# Side-chain edits in a minibinder for a Phyllobacterium PAS domain-containing protein

Target, a PAS domain-containing protein from Phyllobacterium (possibly one domain of it): MQPGKSHELIAYWEQLRGTRAAPERAEIAPAAISRQLADIFILQASAGGEAKFRLAGTRICSIHGRELKDSPFGTLWQTEDRRHISGLIANSLAGKKPVSINAEGMSVRERLSLFEFTLLPLASEASEQFMLGMIVSLGQPFWLESDSIIENSIRSIATLDSRRISRDQVVSRTLQSPKSAIHTIIGKKADHLRLLEGGKSSKQAKTDVKPLS

Starting binder, 71 residues: MAKKDLKNLTKKEKKLLKKFDKFHEAYEEYKKSGKGGKKLKKLLEELSDDSYDKYFEIYFRNLEIERKARR

The two are predicted to dock like this:
């Protein structure tokens, strides 16, 4: 059984960053992620904490029935979710913690499809922040790309502790007291990921990001 | 899509890909040894923000061409 596109992308991100909190944008090589390329996007964060598409793969543009480049990321989401989405992005960038969002997309003809959004923070200067992202259809309905998705809604959120991906539900003792290994599991799709809603357990990387000197 | 599968590359685009190859090689060396930081910095300075965009767009363009050819 081959690993899914999301697991492969996360593994690549982990490989690139090594001991750093996140890889630099320049390290991402399209040839290394050729199977994911049509589903990939790059976000650039705005001054207000909102993000916009810097680049977007052709399949996710086709699924949404429009060119996504330069569009606010929030416009993919129903109005009620947009503040939450902006908060997730801001927290992910600040903590350099990957985020997974299970979403339900609704089409023009009011058909539903399930998606997994993967958001991977990149190393950035304080004034310019980027994310590597991907959108994968979980069911691949036949109408996808012919009946455009017009809005998505959040079904569940997972925040990945990038230093503890293969660990069980007991994360490092540095993050918890010895007697309070507390984890809240939200969504069963991320079997290898344990998560807490809201990013409250997101932690700083103690390892400095190596400067490109 | 592998780099060797890229088609319809201009001379300018071939140079860009070569610059990124050199950068990635230098970065891997730096990560392994901690040496070569000056070379890495010089290579990075030769890349612009638009270079990163164009780098990905070469692959997106070729991927779309390949998808259209397959129907």
């Amino acid at each position: 059984m081959q690993p899914g596109k999301s697991h492969e992308l996360i593994a690549y991100w982990e490989q690139l960053r090594g001991t750093r909190a996140a890889p630099e944008r320049a390290e991402i090589a399209p040839a290394a992620i050729s199977r994911q390329l049509a589903d990939i996007f790059i976000l650039q964060a705005s001054a207000g904490g909102e993000a916009k598409f810097r680049l977007a793969g052709t399949r996710i543009c086709s699924i949404h029935g429009r060119e996504l480049k330069d569009s606010p990321f929030g416009t993919l989401w129903q109005t009620e979710d947009r503040r939450h989405i902006s908060g997730l992005i801001a927290n992910s960038l600040a903590g350099k913690k990957p985020v997974s969002i299970n979403a339900e997309g609704m089409s023009v003809r009011e058909r539903l499809s399930l998606f997994e959004f993967t958001l991977l923070p990149l190393a950035s200067e304080a004034s310019e922040q980027f994310m590597l992202g991907m959108i994968v259809s979980l069911g691949q309905p036949f109408w996808l790309e012919s009946d455009s998705i017009i809005e998505n809604s959040i079904r569940s959120i997972a925040t990945l502790d990038s230093r503890r991906i293969s660990r069980d539900q007991v994360v490092s003792r540095t993050l918890q007291s010895p007697k309070s290994a507390i984890h809240t599991i939200i969504g069963k799709k991320a079997d290898h990921l344990r998560l807490l809603e809201g990013g409250k357990s997101s932690k700083q990387a103690k390892t400095d990001v190596k400067p490109l000197s | 899509m592998a780099k060797k599968d890229l088609k319809n590359l201009t001379k300018k685009e071939k140079k860009l890909l070569k610059k990124f190859d050199k950068f990635h090689e230098a970065y891997e060396e730096y990560k392994k040894s901690g040496k070569g930081g000056k070379k890495l910095k010089k290579l990075l300075e030769e890349l612009s923000d638009d270079s990163y965009d164009k780098y990905f767009e070469i692959y997106f363009r070729n991927l779309e061409i390949e998808r259209k050819a397959r129907r």

The modelled site ran from the target's R25 through P30 to the helical L37 and A38, and extended over a strand bearing R54 and L55. The binder met it mainly with helix 3, supported by helix 1. All structures and outcomes here were computed, and none was measured. Each mutant was made from, and compared with, the best design up to that point, called the working design.

## Around the target's A26 and P30

Changing Y to V at position 55, in binder helix 3, left predicted affinity about the same, and the edit was not kept. Valine still lay against the target's P30, so the ring appeared dispensable for that contact. The pose shifted, bringing binder F20 onto P30 and taking binder Y59 off the target's A31.

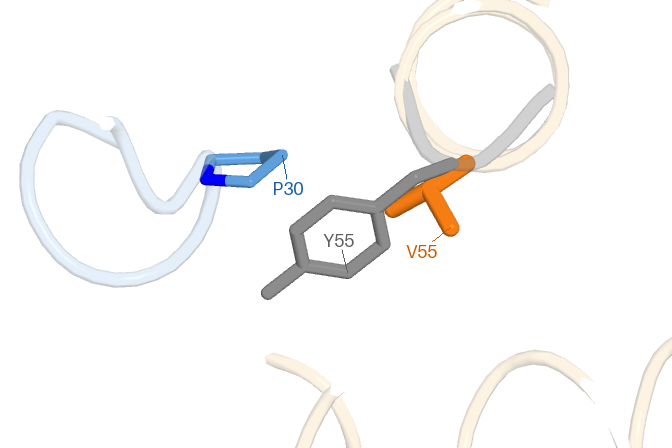
Y to V at position 55 beside target P30, with the old binder laid onto the new pose (old side chain gray, new one orange, target residues blue). These views use one predicted model apiece and draw its polar contacts as dashes; only those that persist from model to model count as bonds in the text.

With H to Y at position 24, in helix 1, predicted affinity rose, and this mutant became the working design. Histidine had rested on the target's E27 and A29. Tyrosine kept the A29 contact and hydrogen-bonded to the backbone of A26 and I28, probably helped by its longer reach. The pose shifted, and binder Y52 also bonded to the I28 backbone, although hydrogen bonds to the target's S34 and R20 were lost.

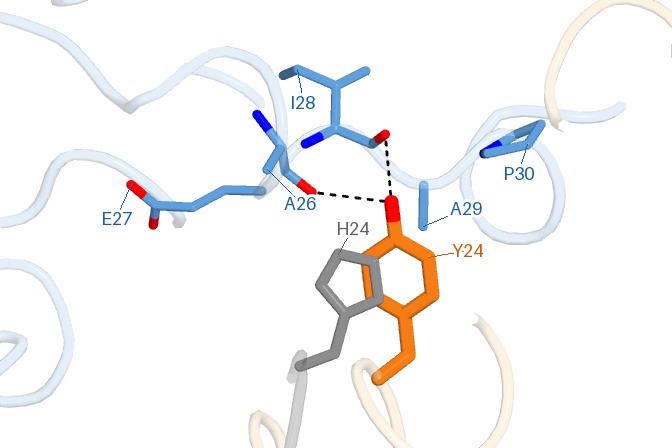
H to Y at position 24, with target residues A26 to P30.

The edit G to Q at position 34, in a binder loop, made no appreciable difference to the prediction and was dropped. The pose moved, but neither residue held a steady contact with the target.

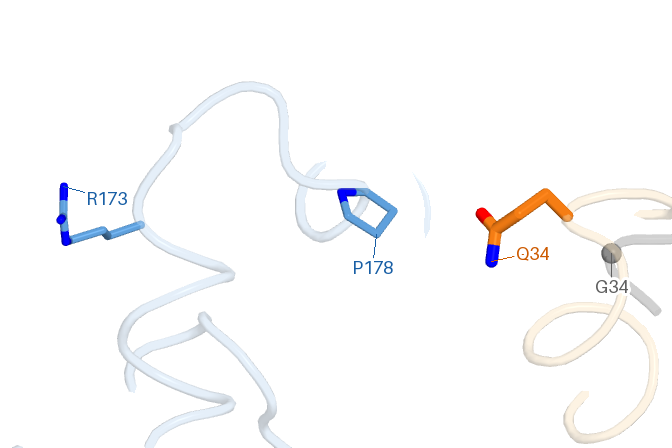
G to Q at position 34, with target R173 and P178.

## The charged flank and the nonpolar patch

A mutant combining L to K at position 44 with F to L at position 60 was a better predicted binder, and both edits were carried forward. In helix 2, leucine had only grazed the target's A26, whereas lysine formed a salt bridge with E24. In helix 3, phenylalanine had covered the target's L37, I40 and L55 to G57, while leucine kept only L37. Binder F56 now also reached the target's I42. Either the charge pair or the repacking could have produced the gain.

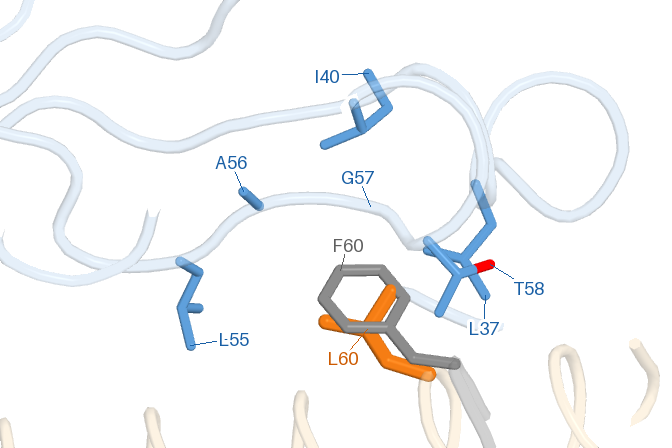
F to L at position 60, with target L37, I40 and L55 to T58.

Predicted affinity fell with K to E at position 44 plus Y to H at position 52, so the working design stood. Glutamate replaced the salt bridge to the target's E24 with a close pair of negative charges. Histidine, in helix 3, preserved tyrosine's packing on R25 and A26 and its backbone bonds to R25 and I28, and added a hydrogen bond to R25. Repulsion was therefore the likelier cause, though it was not tested alone.

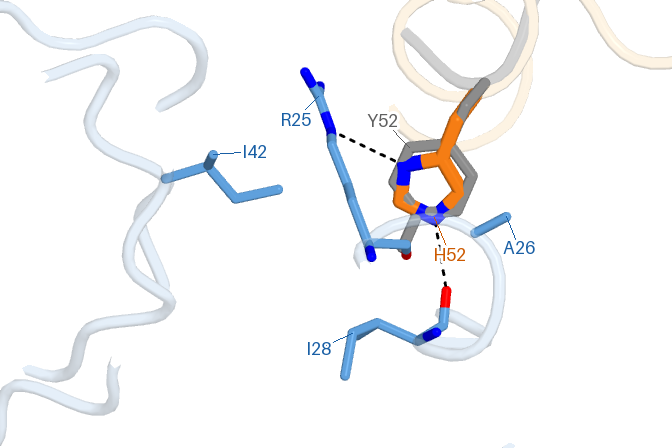
Y to H at position 52, with target R25, A26, I28 and I42 and the old binder laid onto the new pose.

Pairing E to D at position 28 with R to F at position 71 gave a comparable predicted binder, which was not retained. The helix 1 glutamate had merely brushed the target's K179, and aspartate made no lasting contact. Neither residue at the binder's C-terminus engaged the target. Elsewhere, binder E64 lost a hydrogen bond to the target's T58.

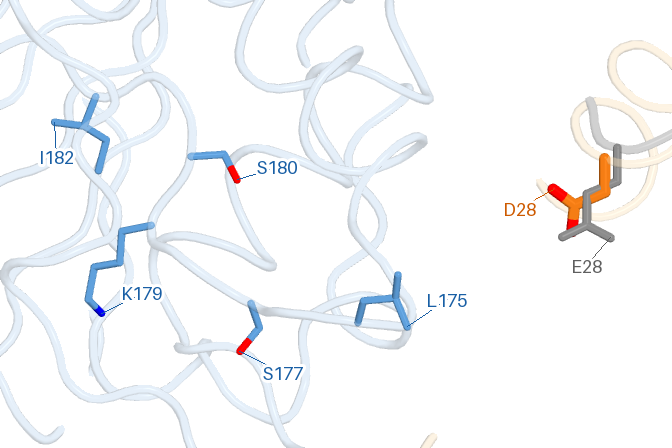
E to D at position 28, with target L175, S177, K179, S180 and I182.

After D to W at position 49, in helix 3, predicted affinity decreased sharply, and the edit was discarded. Aspartate had formed a salt bridge with the target's R25 and touched F130, despite lying near the acidic E128. Tryptophan lay against both R25 and F130 but had no charge to pair with the arginine. That pairing evidently mattered more than added nonpolar surface, although the ring's bulk may also have hurt.

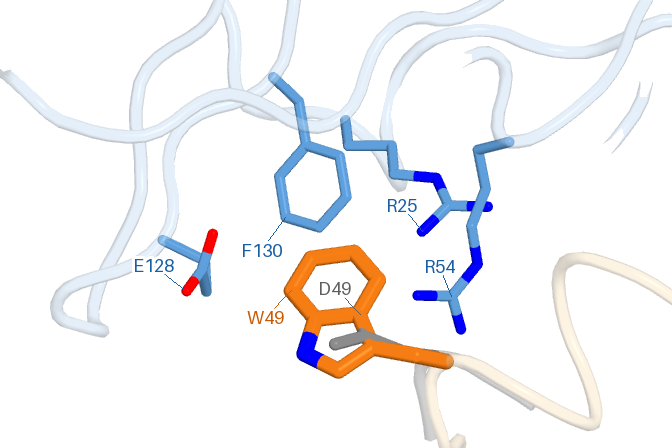
D to W at position 49, with target R25, R54, E128 and F130.

The mutant with F to R at position 56 came out far behind in the prediction and was set aside. This helix 3 phenylalanine had nestled among the target's P30, L37, I40, I42 and L55. With arginine the binder could not be placed reliably, so its contacts were unknown. Burying a charge among those nonpolar groups would plausibly be costly.

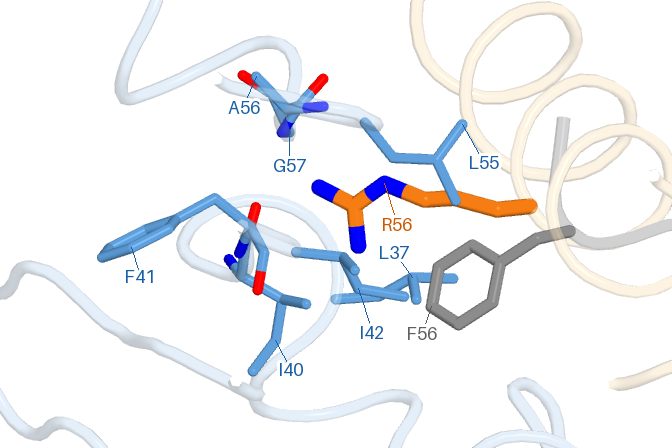
F to R at position 56, with target L37, I40 to I42 and L55 to G57 and the mutant laid onto the earlier design's pose.

## The edges of the site

Together, E to K at position 64 and R to Y at position 67 left predicted affinity essentially level, and neither was kept. Late in helix 3, lysine exchanged glutamate's contacts with the target's T58 for a salt bridge to the target's E67. Tyrosine removed a positive charge from beside the target's R59 and rested on T58, but reduced the salt bridge with E145 to a hydrogen bond. Binder D50 also lost its salt bridge to the target's R54. Gains and losses may have cancelled.

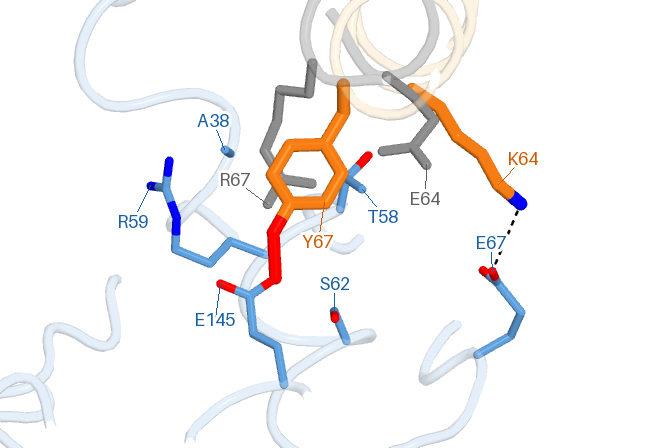
R to Y at position 67 and E to K at position 64, with target T58, R59, E67 and E145.

Predicted affinity increased with Y to M at position 27, in helix 1, which entered the working design. Tyrosine had touched the target's L16 and E27 and hydrogen-bonded to the latter. Methionine simply lay against E27. The contacts did not explain the improvement.

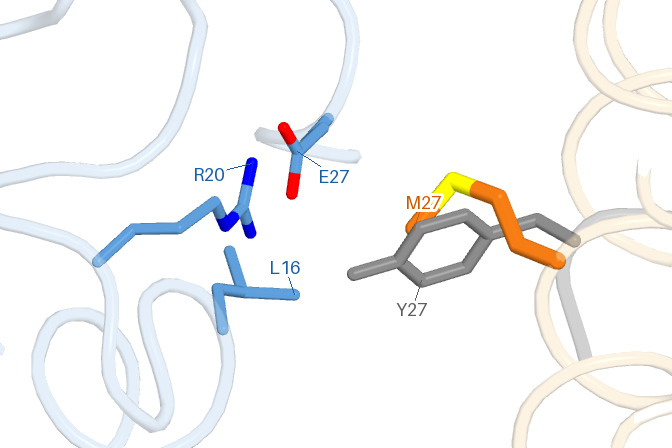
Y to M at position 27, with target L16, R20 and E27.

The mutant carrying L to Y at position 40 and E to T at position 57 came out ahead in the prediction and became the working design. In helix 2, tyrosine just reached the target's E27, where leucine had made no steady contact. In helix 3, threonine gave up glutamate's salt bridge to the target's K69 and most of its contact with L55. Meanwhile binder K31, though close to the target's positive R20, gained a salt bridge to E27 and a hydrogen bond to the L16 backbone. The benefit may thus have been indirect, and could not be assigned to either edit.

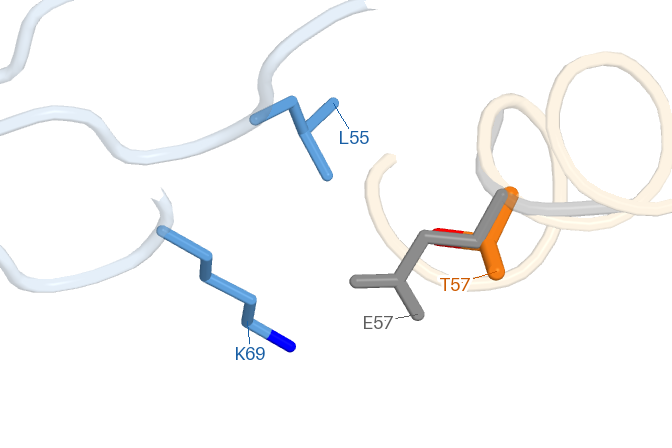
E to T at position 57, with target L55 and K69.

## The surfaces near the target's L37 and E27

Combining M to L at position 1 with Y to F at position 59 gave a poorer predicted binder, which was not kept. The N-terminal methionine had skimmed the target's A31, S34 and L37, while leucine made a backbone hydrogen bond to S34. In helix 3, phenylalanine retained tyrosine's contacts with P30 and A31 and added L37. Binder R67 lost a hydrogen bond to the target's T58, but the contacts offered no clear cause for the decline.

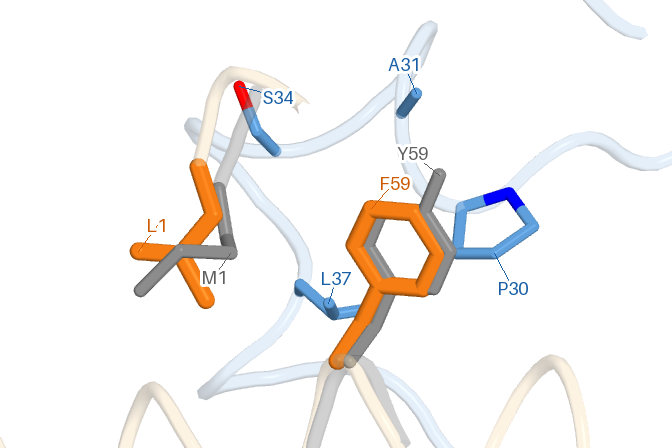
Y to F at position 59 and M to L at position 1, with target P30, A31, S34 and L37.

With K to F at position 31 and Y to F at position 59, predicted affinity fell steeply, and the working design was unchanged. The edits removed the helix 1 lysine that bonded to the target's L16 and E27, along with the hydroxyl of the ring lying on P30 and A31. No dependable pose emerged, so the loss could not be traced to particular contacts.

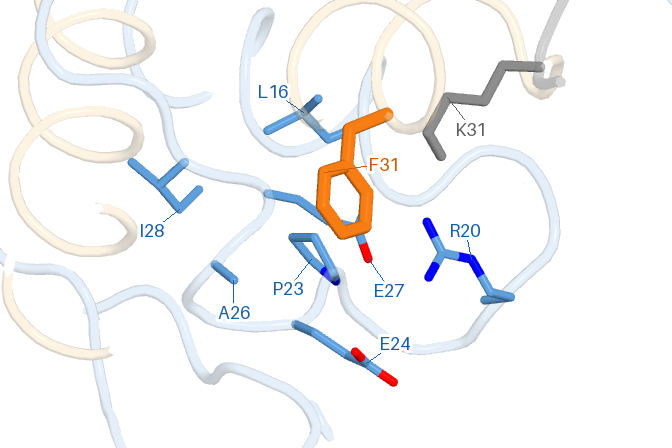
K to F at position 31, with target L16, R20, E24 and E27 and the mutant laid onto the earlier design's pose.

Substituting F to M at position 56 barely moved predicted affinity, and phenylalanine was retained. Methionine kept contact with the target's P30 and L55 but not L37 or I42, while binder Y59 picked up L37. Set beside the arginine mutant, this suggested that the position needed nonpolar character more than an aromatic ring.

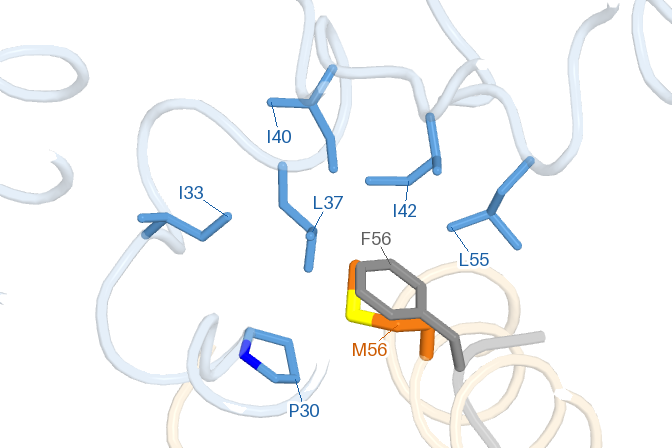
F to M at position 56, with target P30, I33, L37, I40, I42 and L55.

A mutant with F to Y at position 23 and K to F at position 31 was about even in the prediction and was not adopted. Both rings at 23, in helix 1, rested on the target's A26. Phenylalanine at 31 lay against E27, losing lysine's polar bonds but also its charge beside R20. Lysine was therefore replaceable in this setting. That cast suspicion on Y to F at position 59, which was common to two poorer mutants but never tested alone.

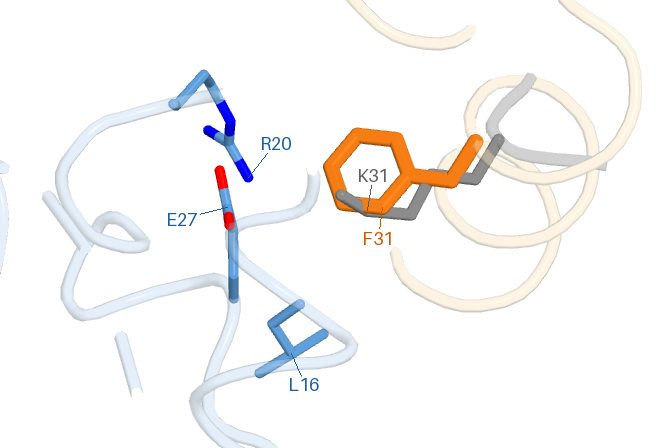
K to F at position 31, with target L16, R20 and E27 and the old binder laid onto the new pose.

## What the target favored

The best design carried H to Y at position 24, Y to M at 27, L to Y at 40, L to K at 44, E to T at 57 and F to L at 60. It was a far better predicted binder than the start, with a confidently modelled interface.

Final binder: MAKKDLKNLTKKEKKLLKKFDKFYEAMEEYKKSGKGGKKYKKLKEELSDDSYDKYFTIYLRNLEIERKARR

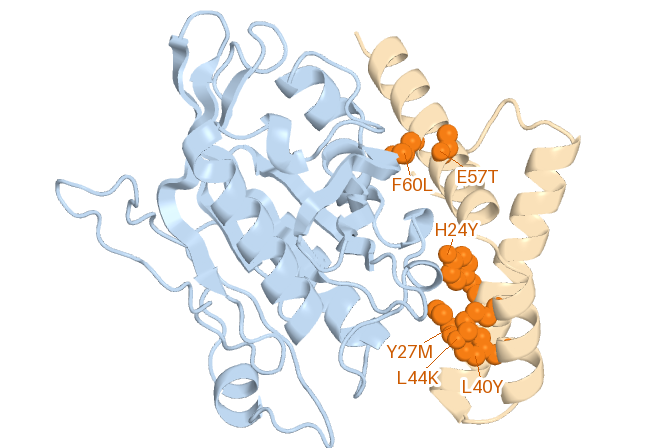
The final complex, with the target pale blue, the binder pale orange and side chains that differ from the start as orange spheres.

The predictions favored a nonpolar face on binder helix 3, with phenylalanine or methionine at 56 against the target's P30 and L55, and L60 and L63 on L37. Beside it, binder Y24 and Y52 hydrogen-bonded to the target's backbone between R25 and I28, and methionine was preferred to tyrosine at 27. Complementary charges bordered this core: binder D49 paired with the target's R25, D53 with R25 and R54, and K44 with E24. Binder positions 28, 31, 34, 55, 64, 67 and 71 tolerated change in at least one mutant.

The predictions argued most clearly against arginine at 56 and against replacing the aspartate at 49 with tryptophan. More tentatively, they favored avoiding an acid at 44 and keeping tyrosine at 59.